The starting design was a nanobody modelled against a hydrolase from Pseudomonadota, with all three of its CDR loops touching the target. Every structure and binding change described here was predicted by computation, and none was measured.

Target sequence: MIIFLDYDGVLHPDAVYLEKGRPVLRAEGELFMWAPVLVDLLVDYPNVQIVLSTSWARVLRFSRAKAWLPDQLAAKVIGSTWHSRMSLPTEMNPGGRVTWWDDATRYQQIRRYVVRAGLQNWLALDDQPTGWEDSDRPNLIQTDSRTGLSDLKVQTLLARELARRSG

Starting nanobody: ELQLVESGGGLVQAGGSLTVSCAASGRSISDYILGWSRQAPGKERELVAVIGRSGLTDYADTVKGRFTISRDNAKNTLYLQMNSLKPEDTAMYYCAATRWALGPYAYWGQGTQVTVSG

Modelled complex:
């Protein structure tokens, strides 16, 4: 089973900005403060793999984005919806090129990966519901951008879906 | 395709106030992170204010406490209220939009000139 993992609005509030090329959280708390919640939820599911569905992979590249995760989650990461072969606009450069990935919805990014990899069993942890097709909507574990995985209703939903989709 | 058009720039005395606006068309801004950048002659473009989809804001230190960014998703419009203006605020002001934090802003307006005299 694959989990598509967003960072912003999931593992910390959706309030991350670049300051001198570095991610900075502009809300109370710390970057990745809710990552331990996901670690705990996955402790009984050693076969779960993670695909990064976050702009962190695009901006910092895959290796650096992965390295921000706790080791327990980083060890499960197998890929990203963004590929290094896509054009990279320069930071804060308004003349930079808009790639397909930059203009796509989160769902379009995830769906492209799902189709190309032939995935049958997957979930997405994301705060962006825009454009999700009804047939795929049950695969979305939607968070609130401000509370992410700290929300007990979201934790309960994710735990239920993990049990239902795993043997 | 998202299109952005700034308005409301002009000449203002130091210590004065001005509001610039950014009208969006083609798509709803509700799915976008929005920002204002400025560029003075001979200087690099500077992001001065950002507002997230949920309404959370952030400001450059040089404008904090004086500038207020806001969004009206129903009118598809972004605003920047600028108070206590200084000559160093003189610049071309650009609105911008992106779907994703940390990434480049994918859509830009053509800019509106703000000139602070005195």
């Amino acid at each position: 089973m694959i989990i598509f993992l967003d960072y912003d609005g999931v593992l910390h509030p959706d309030a991350v900005y670049l300051e001198k090329g570095r991610p900075v959280l502009r809300a109370e708390g710390e970057l990745f403060m809710w990552a331990p919640v996901l670690v705990d939820l996955l402790v009984d599911y050693p076969n779960v793999q993670i695909v990064l569905s976050t702009s962190w992979a695009r901006v910092l590249r895959f290796s650096r984005a992965k390295a921000w995760l706790p080791d327990q989650l980083a060890a499960k990461v197998i890929g990203s919806t963004w590929h290094s072969r896509m054009s990279l606009p320069t930071e804060m450069n308004p003349g930079g090129r808009v790639t397909w990935w930059d203009d796509a919805t989160r769902y379009q990014q995830i769906r492209r990966y799902v189709v190309r990899a032939g995935l049958q069993n997957w979930l997405a942890l994301d705060d962006q519901p825009t454009g999700w097709e009804d047939s795929d909507r049950p695969n979305l574990i939607q968070t609130d951008s401000r509370t992410g995985l700290s929300d007990l209703k979201v934790q309960t939903l994710l735990a239920r879906e993990l049990a239902r989709r795993s043997g | 395709e998202l299109q952005l058009v700034e308005s409301g720039g002009g000449l203002v005395q130091a210590g004065g106030s001005l509001t610039v606006s950014c009208a969006a068309s083609g798509r709803s801004i509700s799915d976008y992170i929005l920002g204002w950048s400025r560029q003075a002659p001979g200087k690099e473009r500077e992001l001065v204010a950002v507002i997230g989809r949920s309404g959370l804001t952030d400001y450059a230190d040089t404008v904090k406490g004086r500038f207020t960014i806001s969004r009206d998703n129903a009118k598809n419009t972004l605003y920047l209220q600028m108070n206590s203006l200084k000559p160093e605020d003189t610049a071309m002001y650009y609105c911008a939009a992106t779907r994703w934090a940390l990434g480049p802003y994918a859509y830009w307006g053509q800019g509106t000139q703000v000139t602070v005299s005195g």

Residues are numbered sequentially along each chain, not by an antibody scheme. In the binder's CDR3, L102 sat among the target's V16, Y17, L18, W56 and V59, while W100 lay against target W101, D102, T105, R106 and Q128. The binder's R27, R99 and Y107 all made polar contacts with target D103. From CDR2, R53 and D58 formed salt bridges with target D14 and R26, respectively. Each new design was made from the best one so far, called the template, and compared with it.

The first replacement, L102Y, put an aromatic ring in place of the leucine that touched target V16, Y17, L18, W56 and V59. Our model estimated that it diminished binding. The variant could not be placed on the target with confidence, so its contacts were unknown. The hydrophobic patch may suit the particular shape of leucine, with little room for a rigid ring and its hydroxyl.

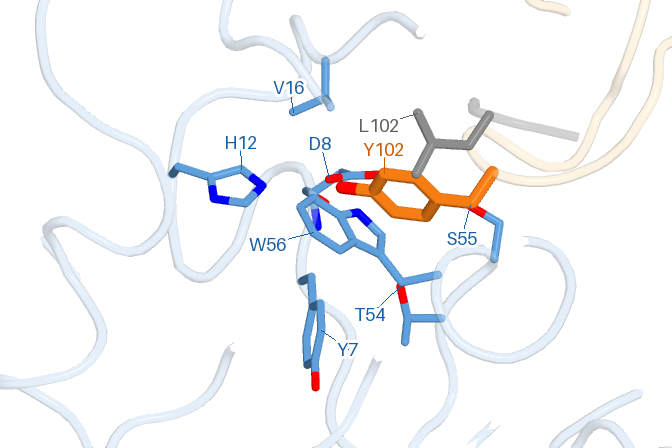
L102Y laid onto the template's pose, with the old side chain in gray, the new one in orange and target residues, including V16, S55 and W56, in blue. Only one of the repeated predictions is pictured each time, with dashes for its possible hydrogen bonds; only those that persist from model to model count as bonds in the text.

R99L replaced a CDR3 arginine that hydrogen-bonded to the backbone of target D103 and rested against T105. This variant's predicted affinity sank below the template's, and no reliable binding arrangement emerged. A leucine side chain cannot donate a hydrogen bond, and it offers no positive charge to this acidic stretch of the target. Either loss could have mattered.

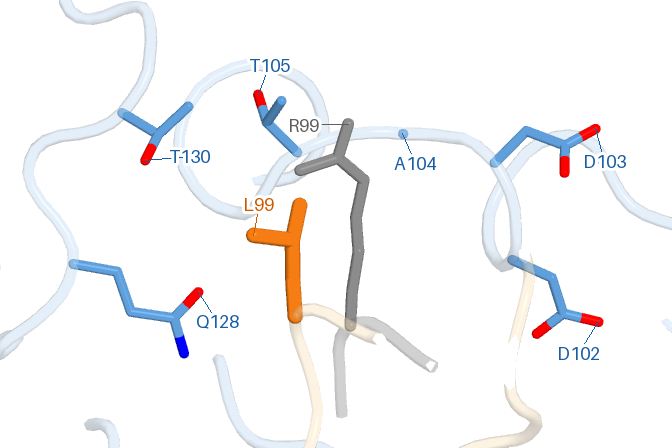
R99L beside target D102, D103, A104 and T105.

Further along CDR3, Y107I exchanged a tyrosine that hydrogen-bonded to target D103 for isoleucine. In terms of predicted binding, the design was impaired. Its position on the target was uncertain, but isoleucine has no hydroxyl to offer the aspartate, which is a plausible explanation.

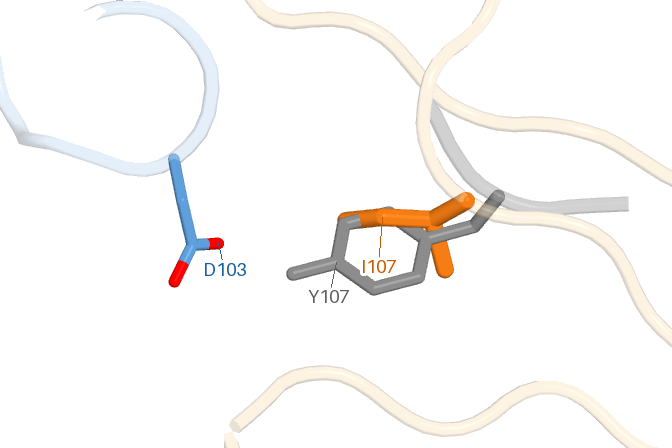
Y107I with target D103.

L102V shortened the leucine lying among target V16, Y17, L18, W56 and V59 by one carbon. Computed binding was worse than the template's, and the model gave no dependable complex. Valine is still hydrophobic, but it branches close to the backbone and probably could not reach as far into the patch.

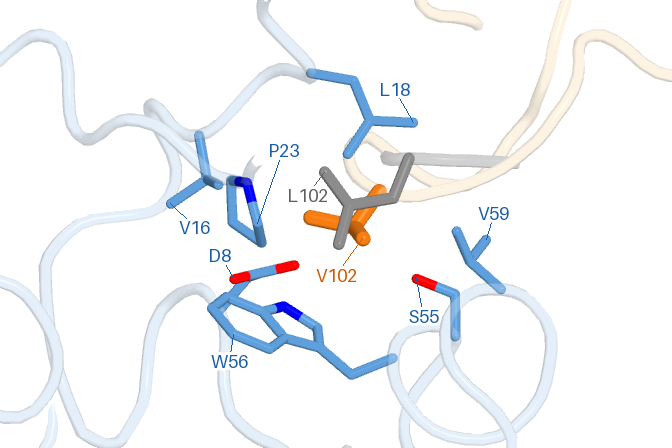
L102V among target V16, L18, W56 and V59.

In CDR2, L56Y changed a leucine that only grazed target D14, A15 and Y17. With this replacement, predicted affinity increased relative to the template. The tyrosine lay against target P13, D14, A15, A27 and R146, hydrogen-bonded to R146 and made a backbone hydrogen bond with Y17. Elsewhere, binder R99 gained packing against target D103, and binder P104 against target V98. The broad ring seemed to cover a surface that leucine had hardly reached, while its polar character suited the charged surroundings. L56Y was carried forward into the template.

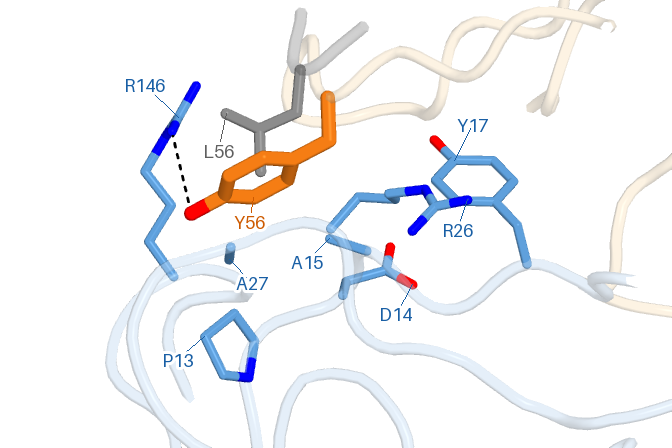
L56Y with target P13, D14, A15, Y17, A27 and R146.

Nearby, S54Y enlarged a serine that touched target R146 and made a backbone hydrogen bond with it. The model estimated that this greatly diminished binding, and it found no convincing placement for the variant. The serine was already close against the target, so a much larger side chain may have crowded the interface or distorted the CDR2 turn.

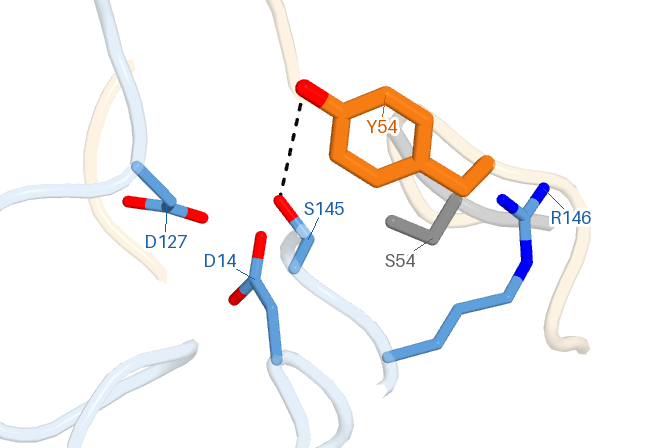
S54Y near target D14, D127, S145 and R146.

R99K substituted lysine for the arginine that now packed against target D103 and T105, as well as hydrogen-bonding to the D103 backbone. Expected affinity fell far below the template's, with no trustworthy structure to inspect. Since lysine retains the positive charge, charge alone was apparently insufficient. Arginine's reach and its flat guanidinium group, with several hydrogen-bond donors, probably mattered too.

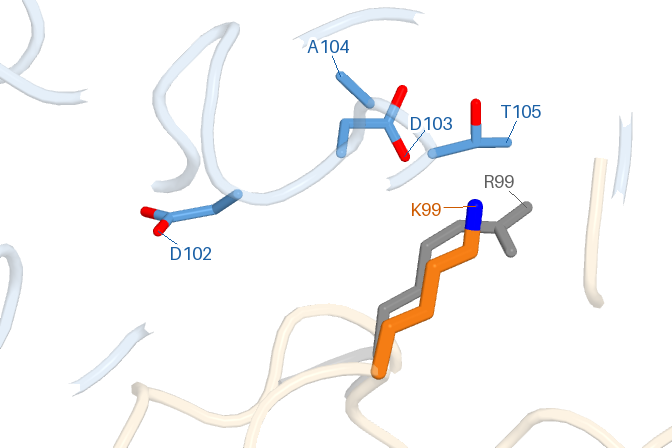
R99K alongside the target segment from D102 to T105.

L102V was then made in the template carrying Y56, where the leucine still touched target V16, Y17, L18, W56 and V59. Modelled binding was severely impaired, and the complex could not be predicted with confidence. The added CDR2 contacts apparently could not make up for a shorter side chain in this hydrophobic patch.

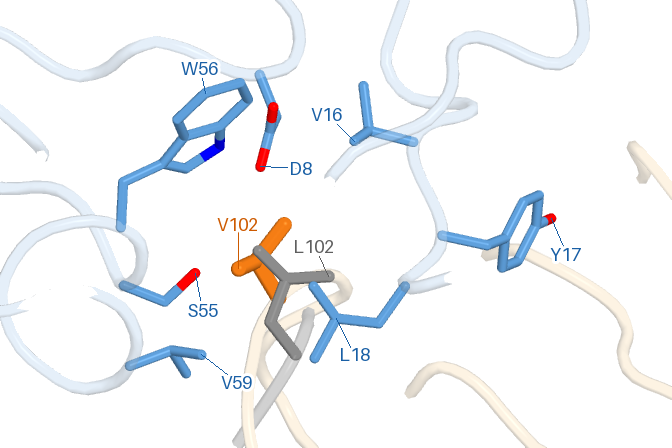
L102V with target V16, Y17, L18, W56 and V59.

R99T put a small polar residue in place of the arginine contacting target D103 and T105. Binding was predicted to be far worse than the template's, and how the variant would sit remained unresolved. Threonine can form hydrogen bonds, but it was likely too short to reach the target backbone. Together with leucine and lysine, it suggested a specific preference for arginine.

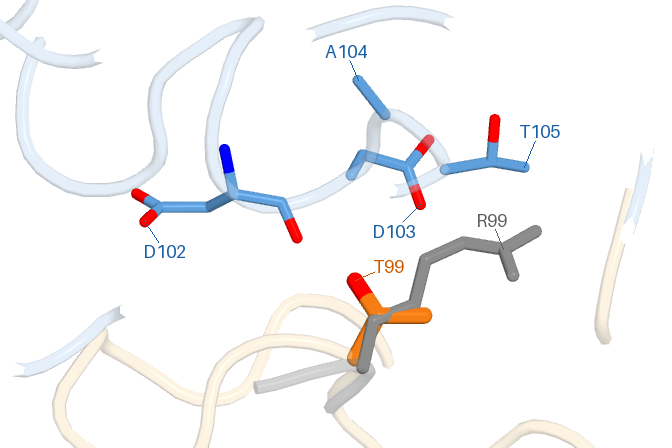
R99T laid onto the template's pose, near target D102, D103, A104 and T105.

A106R introduced a long, charged side chain where a CDR3 alanine lightly brushed target V98. In this design, computed affinity decreased relative to the template. The arginine made only glancing contact with target D102 and D103. Binder W100 gained contact with target S55, but binder P104 lost its packing against target V98 and D102. The arginine may have disturbed the neighbouring loop without forming a salt bridge in return.

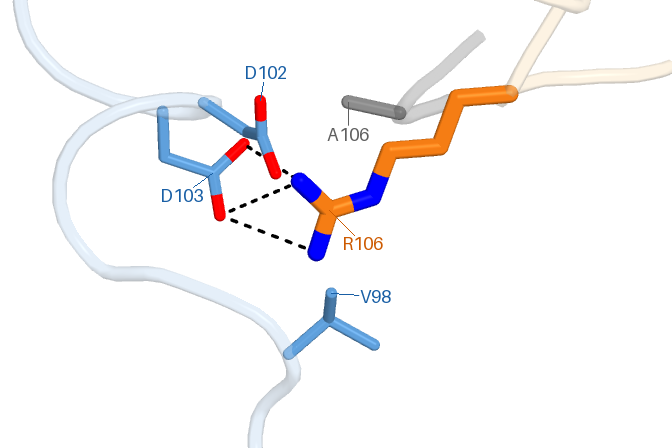
A106R near target V98, D102 and D103.

In CDR1, Y32H changed a tyrosine that had only marginal contact with target D103. By the model's estimate, binding weakened. The histidine had no consistent contact with the target. Binder L102 picked up target P23, but packing was lost between binder R53 and target Q128, binder Y56 and target D14, and binder R99 and target D103. These scattered changes suggested that the tyrosine helped to position the other loops.

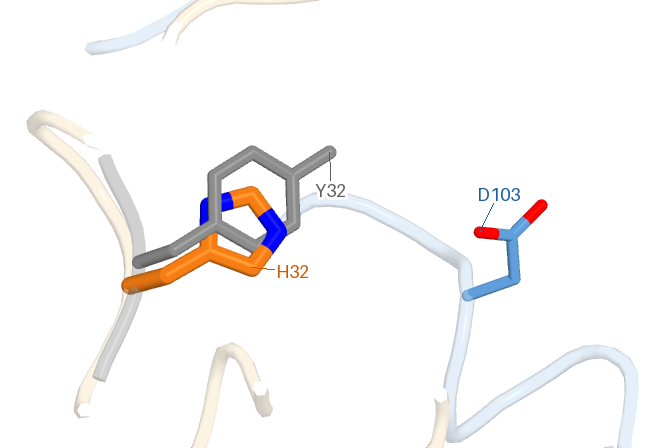
Y32H with target D103.

L102T placed a short, hydroxyl-bearing side chain where leucine met target V16, Y17, L18, W56 and V59. The variant's predicted affinity dropped far below the template's, and no credible bound arrangement was found. Threonine probably shared valine's lack of reach, with the added cost of bringing a polar group into hydrophobic surroundings.

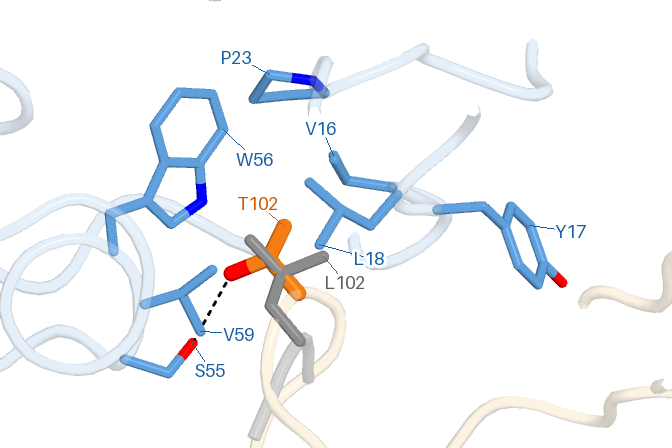
L102T among target V16, Y17, L18, W56 and V59.

P104E replaced the CDR3 proline resting against target V98 and D102. As modelled, the variant's binding was impaired. The glutamate found no lasting partner on the target, and binder R99 lost its packing against target D103, although binder W100 gained contact with target S55. Repulsion from the nearby target aspartates could explain the result, as could the loss of proline's packing and its restraint on the loop.

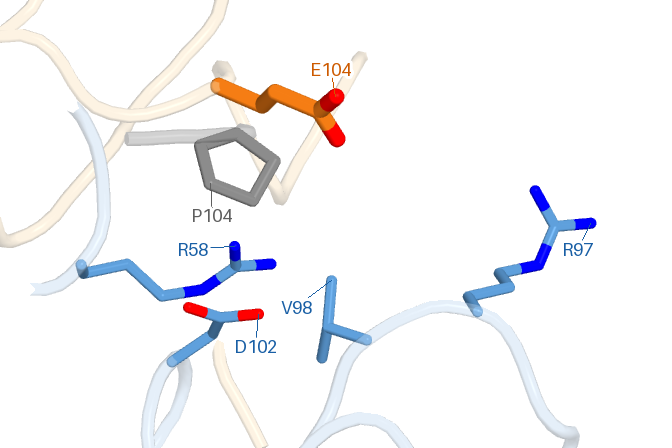
P104E near target R58, R97, V98 and D102.

W100Y exchanged one aromatic residue for another. The tryptophan touched target W101, D102, T105, R106, Q109 and Q128, and hydrogen-bonded to the backbone of A104. Predicted binding after the replacement was better than the template's. Tyrosine packed against a smaller area, comprising target S55, R106 and Q109, but it hydrogen-bonded to the backbones of both A104 and R106. Binder R53 also gained a salt bridge with target D127, while binder R99 lost packing against target D103. The added polar contacts appeared to outweigh the loss of aromatic surface. W100Y joined L56Y in the template.

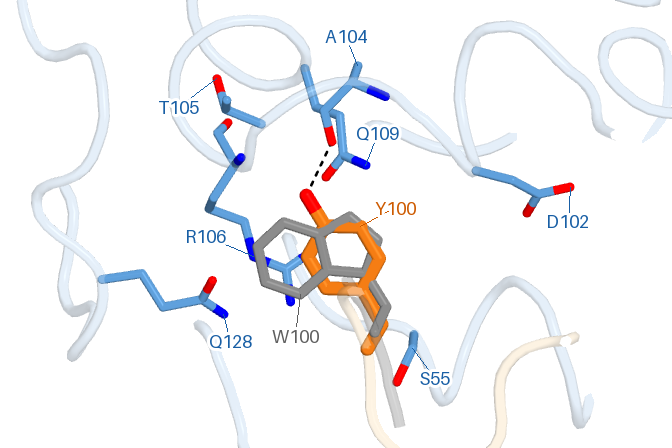
W100Y with target S55, A104, T105, R106 and Q109.

G103I added a branched hydrophobic side chain at a CDR3 glycine that scarcely reached target V59. This design's computed affinity increased over the template's. The isoleucine settled against target S55, R58, W101 and D102. Binder R99 shifted its packing from target T105 to D103, while binder Y100 and P104 gave up contacts with target S55 and R58, respectively. The isoleucine probably filled a gap between the target's tryptophan ring and the carbon portions of its polar neighbours. G103I was kept as well.

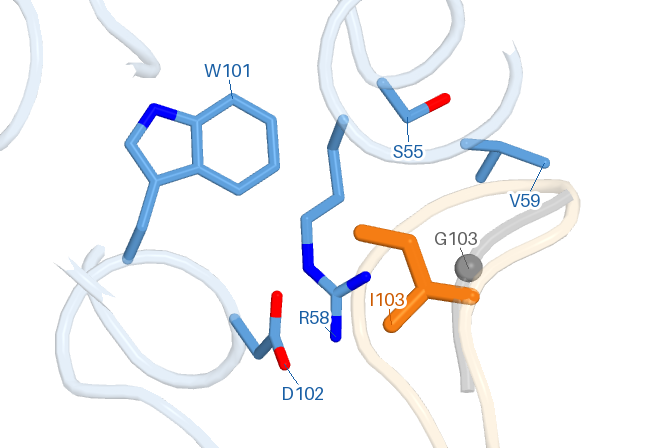
G103I among target S55, R58, V59, W101 and D102.

Back in CDR2, I51Y changed an isoleucine that only skimmed target Y17. Binding was expected to be worse than the template's, and the new tyrosine made no sustained target contact. Binder S54 gained a hydrogen bond to the backbone of target D14, and binder Y100 regained target S55. However, binder R53 lost its salt bridge with target D127, binder S54 its packing against target R146, and binder Y56 its backbone hydrogen bond with target Y17. The extra bulk seemed to shift CDR2 without adding binding surface of its own.

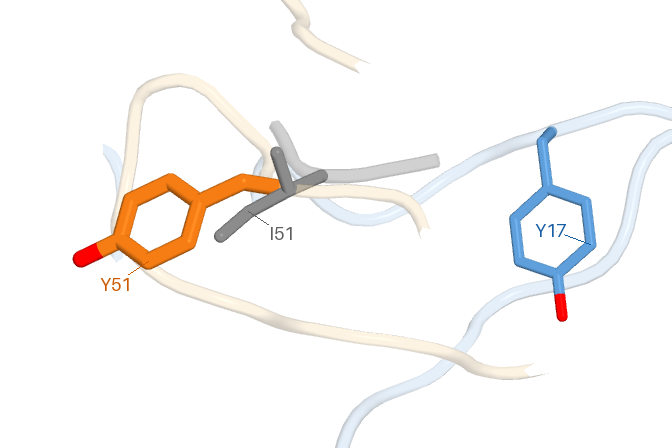
I51Y with target Y17.

Y56R replaced the tyrosine that, in this template, lay against target P13, A15, A27 and R146 and made a backbone hydrogen bond with Y17. Predicted affinity sank far below the template's. The arginine retained only the contact with target A15. Binder V50 lost its packing against target Y17, and binder R53 lost its contacts with target D127 and Q128, though binder Y100 regained target S55. Like the original leucine, arginine lacks the aromatic ring that seemed to fit here, and its charge may have been unwelcome near target R26 and R146.

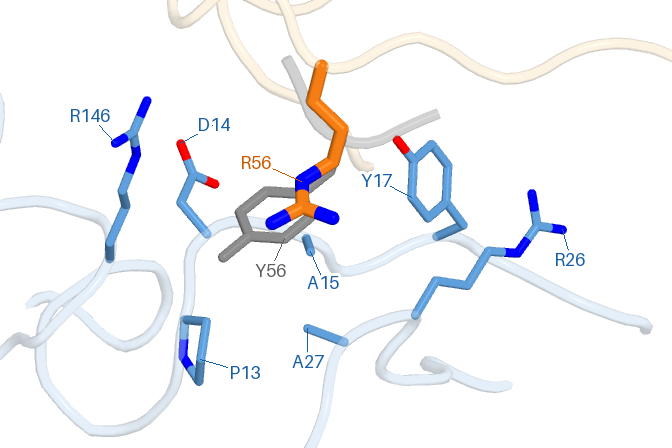
Y56R near target P13, A15, Y17, R26, A27 and R146.

The best design overall was L56Y/W100Y/G103I. It was predicted to bind far better than the starting design, with a confidently modelled interface.

Its sequence: ELQLVESGGGLVQAGGSLTVSCAASGRSISDYILGWSRQAPGKERELVAVIGRSGYTDYADTVKGRFTISRDNAKNTLYLQMNSLKPEDTAMYYCAATRYALIPYAYWGQGTQVTVSG

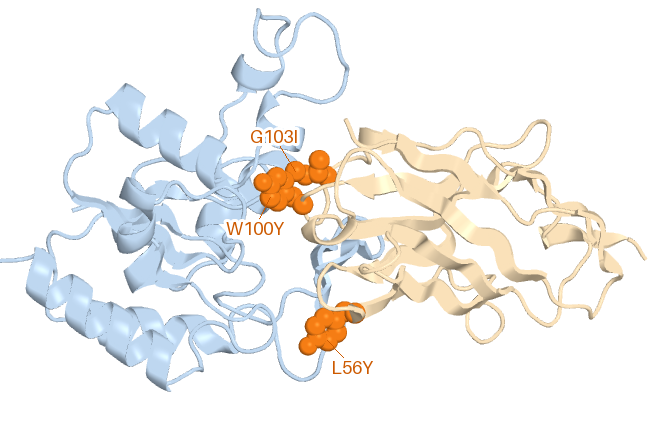
The whole L56Y/W100Y/G103I complex, with the target in pale blue, the binder in pale orange and the side chains that differ from the start as orange spheres.

For this target, the predictions favored an interface carried by CDR3 and CDR2. In CDR3, they favored arginine at 99 to reach the backbone of target D103, and tyrosine at 100 to hydrogen-bond with the backbones of target A104 and R106. Leucine at binder position 102 suited the hydrophobic patch around target V16, L18 and W56, isoleucine at 103 fitted beside target R58 and W101, and tyrosine at 107 gave target D103 another polar partner. In CDR2, the preference was for tyrosine at 56, spread across target P13, A15, A27 and R146, with a small serine at 54. The salt bridges from binder R27, R53 and D58 were present in the best design, although no replacement tested their importance.

The predictions argued against shortening or enlarging binder L102, treating lysine as a substitute for R99, putting a bulky ring at 51 or 54, and introducing arginine at 56 or 106 or glutamate at 104. They also favored keeping binder Y32, which hardly touched the target but may have supported the loops that did.